The starting design is a nanobody (VHH) modelled against the endoribonuclease YbeY from Candidatus Yonathbacteria. Every structure and binding outcome here is a computed prediction, not an assay result.

Target: MPTSVPFLALKDAALGSNYDLSLVFIDPKESQHLNTVHRGKDKPANILSFPLSKTSGEIFIDLKTARGQAPDFEQEFENFIAFLFVHGLFHLKGFDHSAIMERKERALCKKFNIKLAS

Starting nanobody: QVQLVETGGGLVQAGGSLRLSCAASGRTSSIYVYAWFRQAPGTEREFVALIDDDGDITYADSVKGRFVISRDNDKNMAYLQMNSLKSEDTAIYYCGATRSYFPNFYGYPDAYPYWGQGTQVTVSS

Structure prediction before any mutation:
């Protein structure tokens, strides 16, 4: 359990306190199942995010898969979880891949002392 | 763990074609996505194209219909065929790779822990 990650504070900063977020930690078998059903990819994902409404959504994090991937990014485990979670929050917010989303994401990471890959 | 080397850059006349190659070495059998990014002076890296290990492809709007990405897993290579080149395509082109499934974020450089040193493409008018 990544107890040093300020999930609620990050969620409130990105989505607002009235946003209803479900955060679930899953194992690789469930991650692979969700990824197959929703994305057609037969492999586990480190994070999956699903907007449910304008004010609600779900984030699923596969802690075991993420732990195995963190060294590639030269990040400690809990920092990598925070990094993934911020990406998930901005996906739920509905931003496209853009320079604007990247700047907002980097700003949030800086505010909470979350190290980025570069 | 993974090293990438880009080749094939150079000077080309507008309307011409150029083929970039990205050679991967190291733990290459687990590479999920290869991507090409480009960077002109004074700008941030811009997404160009990606291809995953299932062969699914995404292009930036600015290159759709002109550029073709491909990969050869047996040779650990990714390629970018660039046709109908324009002066605005002038940039350093970077190959990026990741072994991680990172859905919806492959357009961001932060999704790629591995990069080559880049190859210059210059399109003259």
């Amino acid at each position: 359990m990544p107890t040093s990650v300020p999930f609620l504070a990050l969620k409130d900063a990105a989505l607002g306190s009235n946003y209803d977020l479900s955060l679930v930690f899953i194992d690789p078998k469930e991650s692979q199942h969700l990824n197959t059903v929703h994305r057609g990819k037969d492999k586990p994902a480190n994070i999956l995010s699903f907007p449910l409404s304008k004010t609600s959504g779900e984030i699923f994090i596969d802690l075991k898969t993420a732990r195995g991937q963190a060294p590639d990014f030269e990040q400690e485990f809990e920092n990598f979880i925070a990094f993934l979670f911020v990406h998930g929050l901005f996906h739920l917010k509905g931003f496209d891949h853009s320079a604007i989303m990247e700047r907002k994401e980097r700003a949030l990471c800086k505010k909470f002392n979350i190290k980025l890959a570069s | 763990q993974v090293q990438l080397v880009e080749t094939g850059g150079g000077l080309v006349q507008a309307g011409g074609s150029l083929r970039l190659s990205c050679a991967a070495s190291g733990r290459t059998s687990s590479i999920y996505v290869y991507a090409w990014f480009r960077q002109a002076p004074g700008t941030e890296r811009e997404f160009v194209a990606l291809i995953d290990d299932d062969g699914d492809i995404t292009y930036a709007d600015s290159v759709k219909g002109r550029f073709v990405i491909s990969r050869d897993n047996d040779k650990n290579m990714a390629y970018l065929q660039m046709n109908s080149l324009k002066s605005e395509d002038t940039a350093i082109y970077y190959c990026g790779a990741t072994r991680s499934y990172f859905p919806n974020f492959y357009g961001y450089p932060d999704a790629y822990p591995y990069w080559g040193q880049g190859t210059q493409v210059t399109v003259s008018s």

Numbering runs sequentially along each chain, not by an antibody scheme. The binder's CDR3 loop makes most of the contact: Phe102 rests on target Phe73 and Leu84, Phe105 lies against target His87 and His91, and Arg99 forms a salt bridge with target Asp72. Aspartates in CDR2 pair with target Lys41 and Lys43. All edits are to the binder.

## Trial 1

With p.Ser100Asp/p.Tyr101Phe in CDR3, computed binding goes down sharply, leaving no reliable pose. Ser100 lay against target Gln69 and Phe73, where a charge may be hard to bury. Phenylalanine also lacks the hydroxyl of Tyr101, which hydrogen-bonded to target Asn35. Either edit could be responsible.

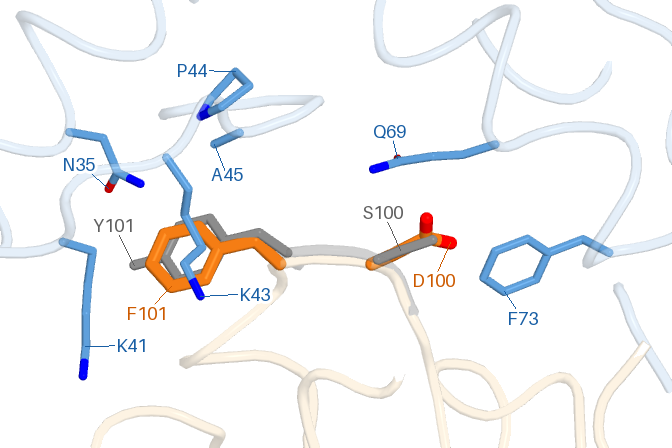
Edits p.Ser100Asp/p.Tyr101Phe laid onto the starting pose near target Asn35 and Phe73, with old side chains gray, new ones orange and target residues blue. Dashes in these pictures mark polar contacts in a single prediction; a bond that most other predictions lack is treated as absent in the text.

## Trial 2

The CDR3 pair p.Gly107Ser/p.Tyr108Arg leaves computed binding about level. Position 107 still only grazes target His97. Arg108 trades tyrosine's hydrogen bonds to the target backbone for a salt bridge with target Glu105, possibly an even exchange. The starting design stays the current lead.

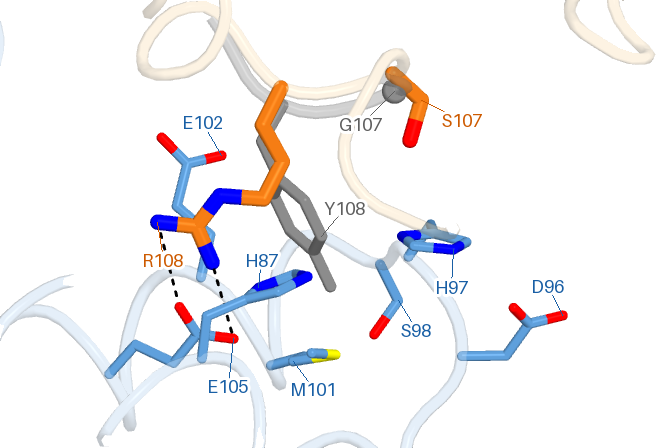
Edits p.Gly107Ser/p.Tyr108Arg near target His97, Glu102 and Glu105.

## Trial 3

After p.Asn104Asp/p.Asp110Gln in CDR3, computed binding goes up. Asp104 stays against target His91 and swaps a hydrogen bond there for a salt bridge with target Arg39. Gln110 gives up a salt bridge with target Arg106, but hydrogen-bonds to target Glu102, whose negative charge sat close to the old aspartate's. Better charge matching plausibly explains the gain, and both edits enter the current lead.

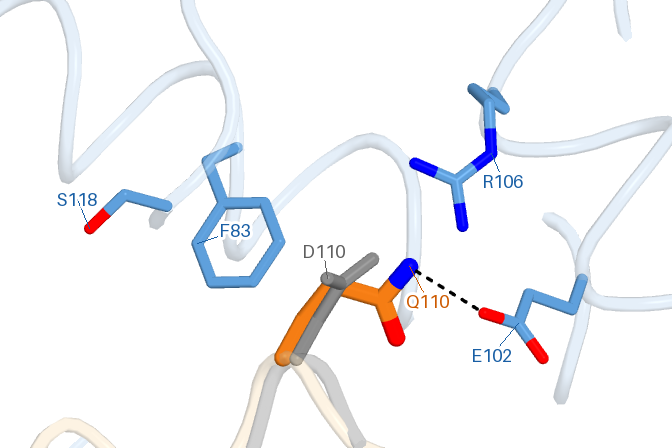
Edit p.Asp110Gln among target Phe83, Glu102 and Arg106.

## Trial 4

Computed binding under p.Asp56Gly/p.Phe102Trp/p.Tyr108Ala goes down. Gly56 in CDR2 loses the salt bridge to target Lys41, and Ala108 keeps target His97 but releases His87 and Met101. The bulkier Trp102 still lies among target Phe73, Phe80 and Leu84, so the loss cannot be pinned on it.

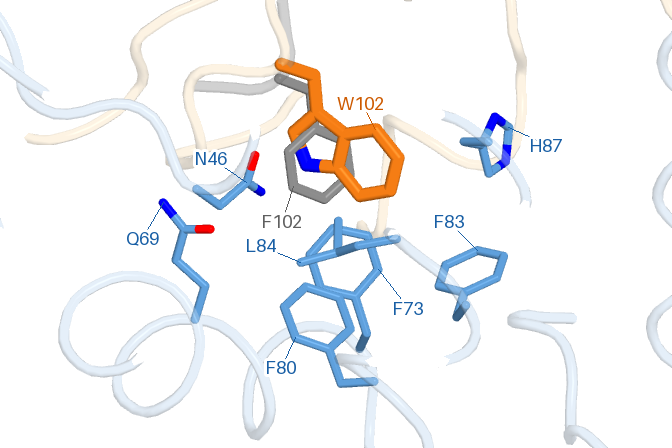
Edit p.Phe102Trp among target Phe73, Phe80, Phe83 and Leu84.

## Trial 5

For p.Pro103Phe/p.Tyr114Glu, computed binding drops. Phe103 reaches target Arg39 and His91, but the Asp104 salt bridge to that arginine disappears, perhaps because proline helped shape the loop. Glu114 loses tyrosine's packing and hydrogen bond with target Asp72, an unpromising partner for another acid.

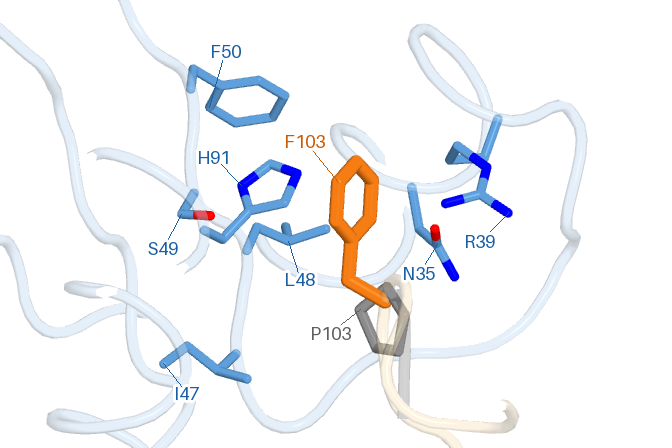
Edit p.Pro103Phe near target Arg39, Leu48 and His91.

## Trial 6

The edits p.Tyr32Phe/p.Ser100Asp send computed binding far down, with no dependable pose. Tyr32 in CDR1 lay against target Lys43, and phenylalanine keeps its ring. Asp100 recurs from trial 1, casting suspicion on an acid beside target Phe73, though neither trial isolates it.

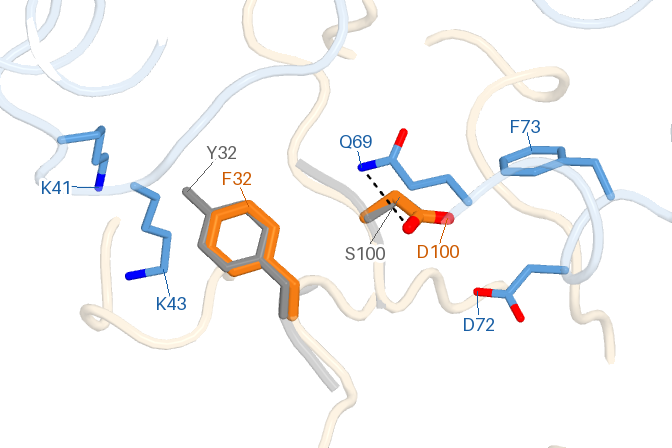
Edits p.Tyr32Phe/p.Ser100Asp with target Lys43, Gln69 and Phe73.

## Trial 7

With p.Thr98Arg/p.Pro103Met/p.Gly107Ser, computed binding falls steeply and placement becomes uncertain. Ser107 was tolerated in trial 2, which points toward the other edits. Arginine adds bulk and charge where Thr98 just brushed target Phe73, and methionine removes the rigid proline that rested on target Ala45 and Leu48.

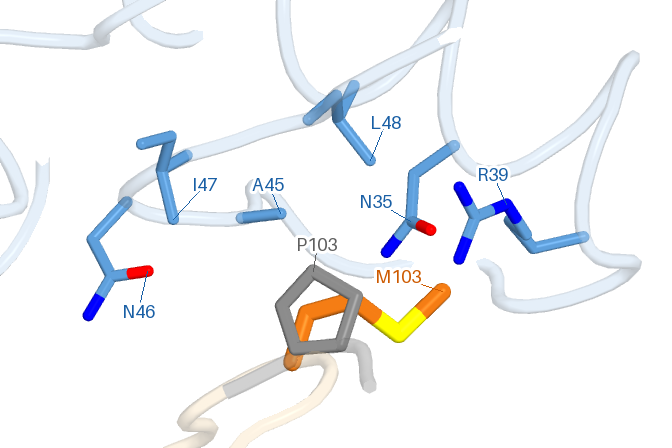
Edit p.Pro103Met near target Ala45 and Leu48.

## Trial 8

Combining p.Asp56His/p.Arg99Glu/p.Tyr101His takes computed binding a long way down, without a credible pose. Glu99 reverses the charge that paired with target Asp72, a likely source of repulsion. His56 also removes an acid from target Lys41, while His101 shortens the side chain that reached target Asn35.

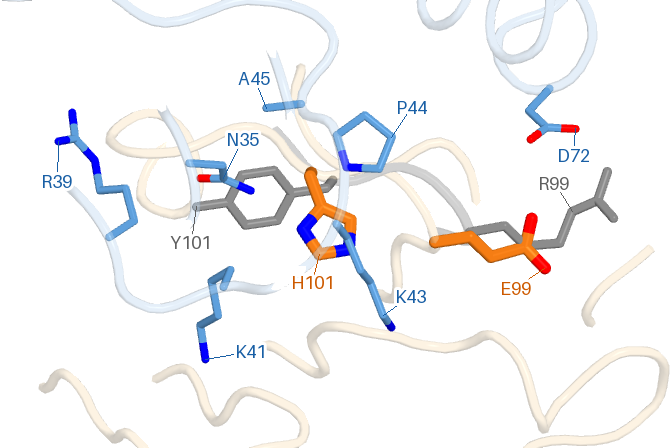
Edits p.Arg99Glu/p.Tyr101His with target Asp72, Asn35 and Lys41.

## Trial 9

Given p.Asp104Ser/p.Tyr108Ser/p.Gln110Asp, computed binding goes down. Ser104 hydrogen-bonds to target Arg39 but cannot form the salt bridge, and Ser108 loses tyrosine's packing on target His87, His97 and Met101. Asp110 regains target Arg106 while approaching the like-charged target Glu105. This fits the charge argument from trial 3 without proving it.

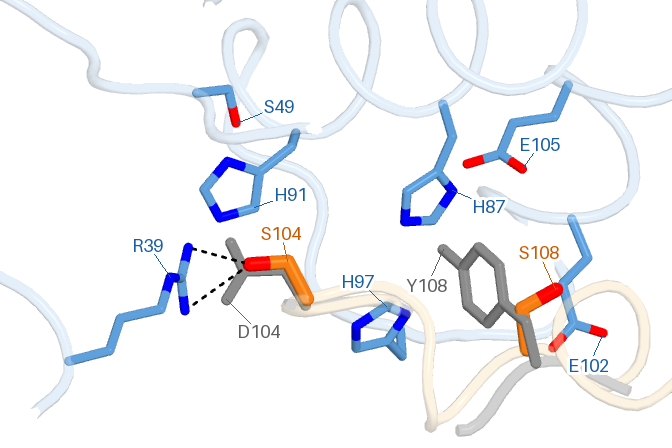
Edits p.Asp104Ser/p.Tyr108Ser near target Arg39, His91 and Glu102.

## Trial 10

The pair p.Phe105Tyr/p.Ala111Leu hardly moves computed binding. Tyr105 leaves target Ile47, Leu84 and His87 for His97, while Leu111 reaches target Phe83 and His87. The added hydrophobic packing may offset what is lost. Neither edit is kept.

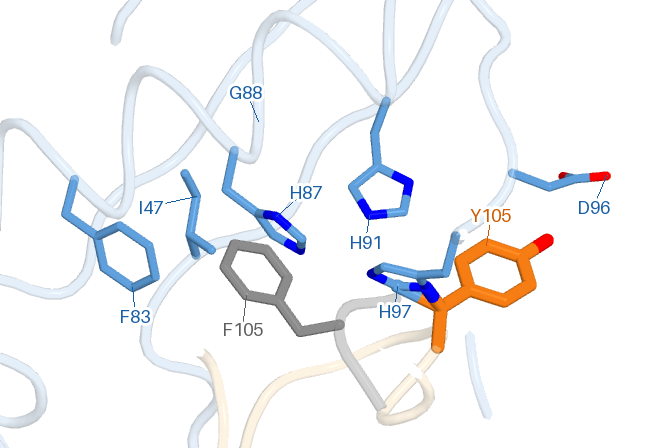
Edit p.Phe105Tyr near target Ile47, His87 and His97.

## Trial 11

With p.Thr98Ser/p.Pro113Ser, computed binding goes down heavily and no convincing pose emerges. Thr98 only skimmed target Phe73, whereas Pro113 sat against both it and target Asp72. Serines offer less nonpolar surface and may loosen the base of CDR3.

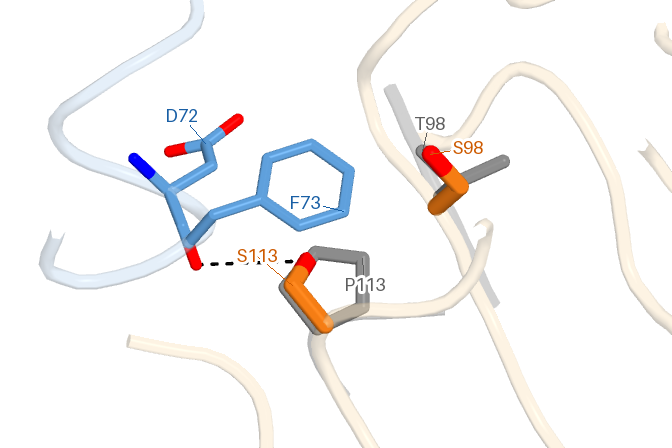
Edits p.Thr98Ser/p.Pro113Ser beside target Asp72 and Phe73.

## Trial 12

Introducing p.Tyr32Leu/p.Asp104Arg lowers computed binding greatly, leaving the pose unresolved. Arg104 would bring a positive charge toward target Arg39, the aspartate's former partner, so repulsion is plausible. Leu32 also removes the aromatic ring beside target Lys43.

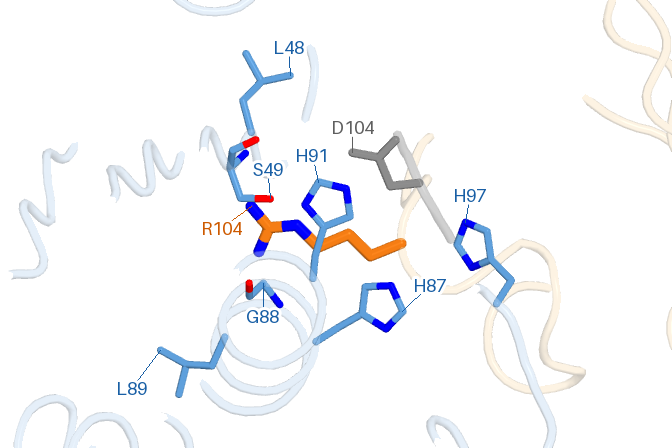
Edit p.Asp104Arg laid onto the current lead's pose near target His87 and His91.

## Trial 13

Under p.Ser100Lys/p.Phe105Ile/p.Pro113Tyr, computed binding drops far, with no trustworthy placement. Lys100 and Tyr113 both put larger side chains by target Phe73 and may crowd it. Ile105 replaces the flat ring that lay on target Ile47, Leu84 and His87.

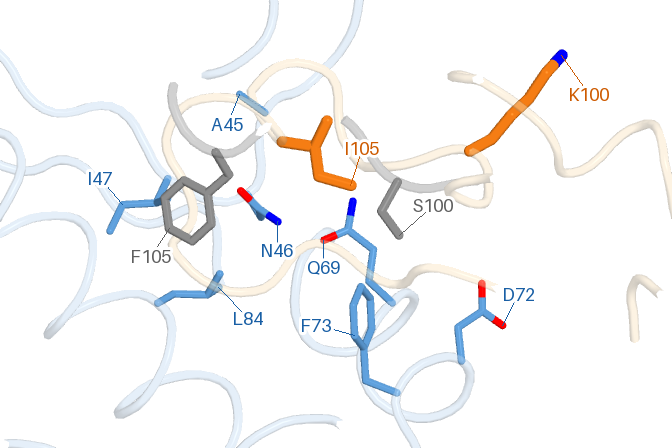
Edits p.Ser100Lys/p.Phe105Ile laid onto the current lead's pose near target Ile47, Phe73 and Leu84.

## Trial 14

With p.Ser100Ala/p.Tyr101Leu/p.Gly107Arg, computed binding goes up. Small, nonpolar Ala100 stays on target Phe73. Leu101 gives up the hydrogen bond to target Asn35 and rests on target Pro44 and Ala45, while its backbone hydrogen-bonds to target Gln69 and the backbone of target Asn46. Arg107 finds no lasting partner, so the reseating at 100 and 101 seems the likelier cause. All three edits join the current lead.

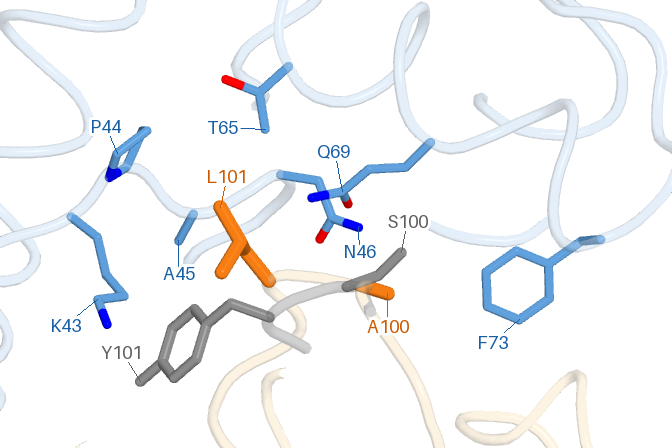
Edits p.Ser100Ala/p.Tyr101Leu near target Pro44, Asn46, Gln69 and Phe73.

## Trial 15

Following p.Asp54Ser/p.Leu101Phe, computed binding rises. Phe101 keeps the backbone hydrogen bonds and lies against target Lys43 and Pro44, while the backbone of Arg99 gains a hydrogen bond to target Gln69. Ser54 in CDR2 loses salt bridges to target Lys41 and Lys43, which are evidently dispensable here. Both edits are carried forward, and Phe101's fit adds to the suspicion of Asp100 in trial 1.

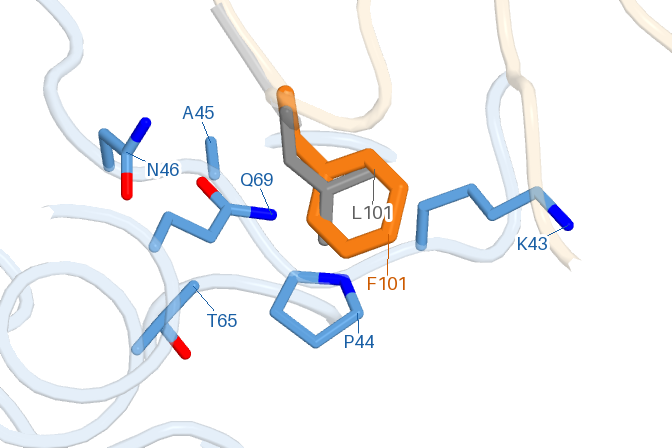
Edit p.Leu101Phe near target Lys43, Pro44 and Asn46.

## Trial 16

For p.Phe101Leu/p.Phe105Tyr/p.Tyr108Ser, computed binding holds roughly steady. Leu101 reproduces phenylalanine's contacts, suggesting that a ring is optional there. Tyr105 exchanges target Ile47 and His91 for a hydrogen bond to target Glu105, and position 108 is marginal to the interface before and after. The current lead stands.

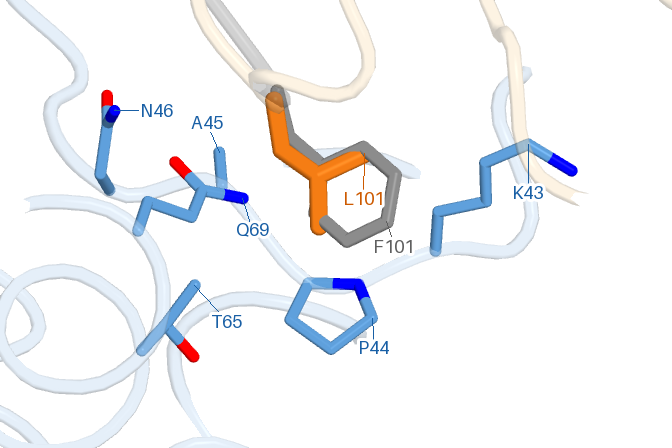
Edit p.Phe101Leu near target Lys43, Pro44 and Gln69.

## What the target favors

The best design comes from trial 15 and carries p.Asp54Ser/p.Ser100Ala/p.Tyr101Phe/p.Asn104Asp/p.Gly107Arg/p.Asp110Gln. Its computed binding is far above the start's, with moderate confidence in the interface.

Final nanobody: QVQLVETGGGLVQAGGSLRLSCAASGRTSSIYVYAWFRQAPGTEREFVALIDDSGDITYADSVKGRFVISRDNDKNMAYLQMNSLKSEDTAIYYCGATRAFFPDFYRYPQAYPYWGQGTQVTVSS

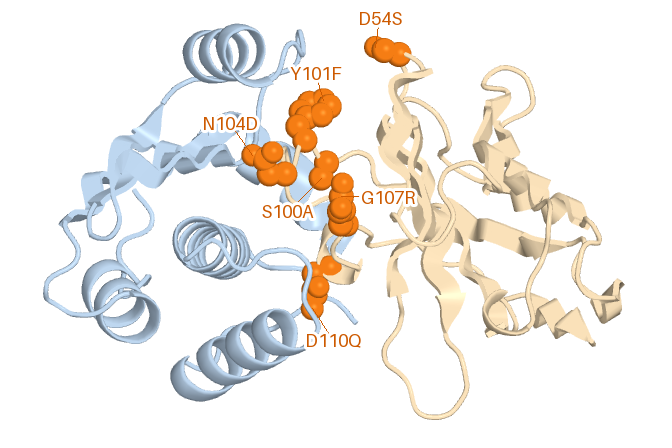
The final complex, with the target pale blue, the binder pale orange and side chains that differ from the start as orange spheres.

Because edits came in groups, each position's role is inferred. The predictions favor a hydrophobic CDR3 core: Phe102 against target Phe73, Phe80, Phe83 and Leu84, a small alanine at 100, and an aromatic residue at 105 by target His87. Position 101 suits phenylalanine or leucine, with its backbone bonded to target Asn46 and Gln69. Prolines at 103 and 113 appear worth keeping.

Around that core, they favor matched polar partners: Asp104 for target Arg39, Arg99 and Tyr114 for target Asp72, and neutral Gln110 near the target's glutamates. Tyr32 and the aspartates at 52, 53 and 56 attend to target Lys41 and Lys43, while positions 54, 107 and 108 look more permissive. The predictions argue against charge at 100, charge reversal at 99 or 104, and large side chains at 98, 100 or 113 beside target Phe73.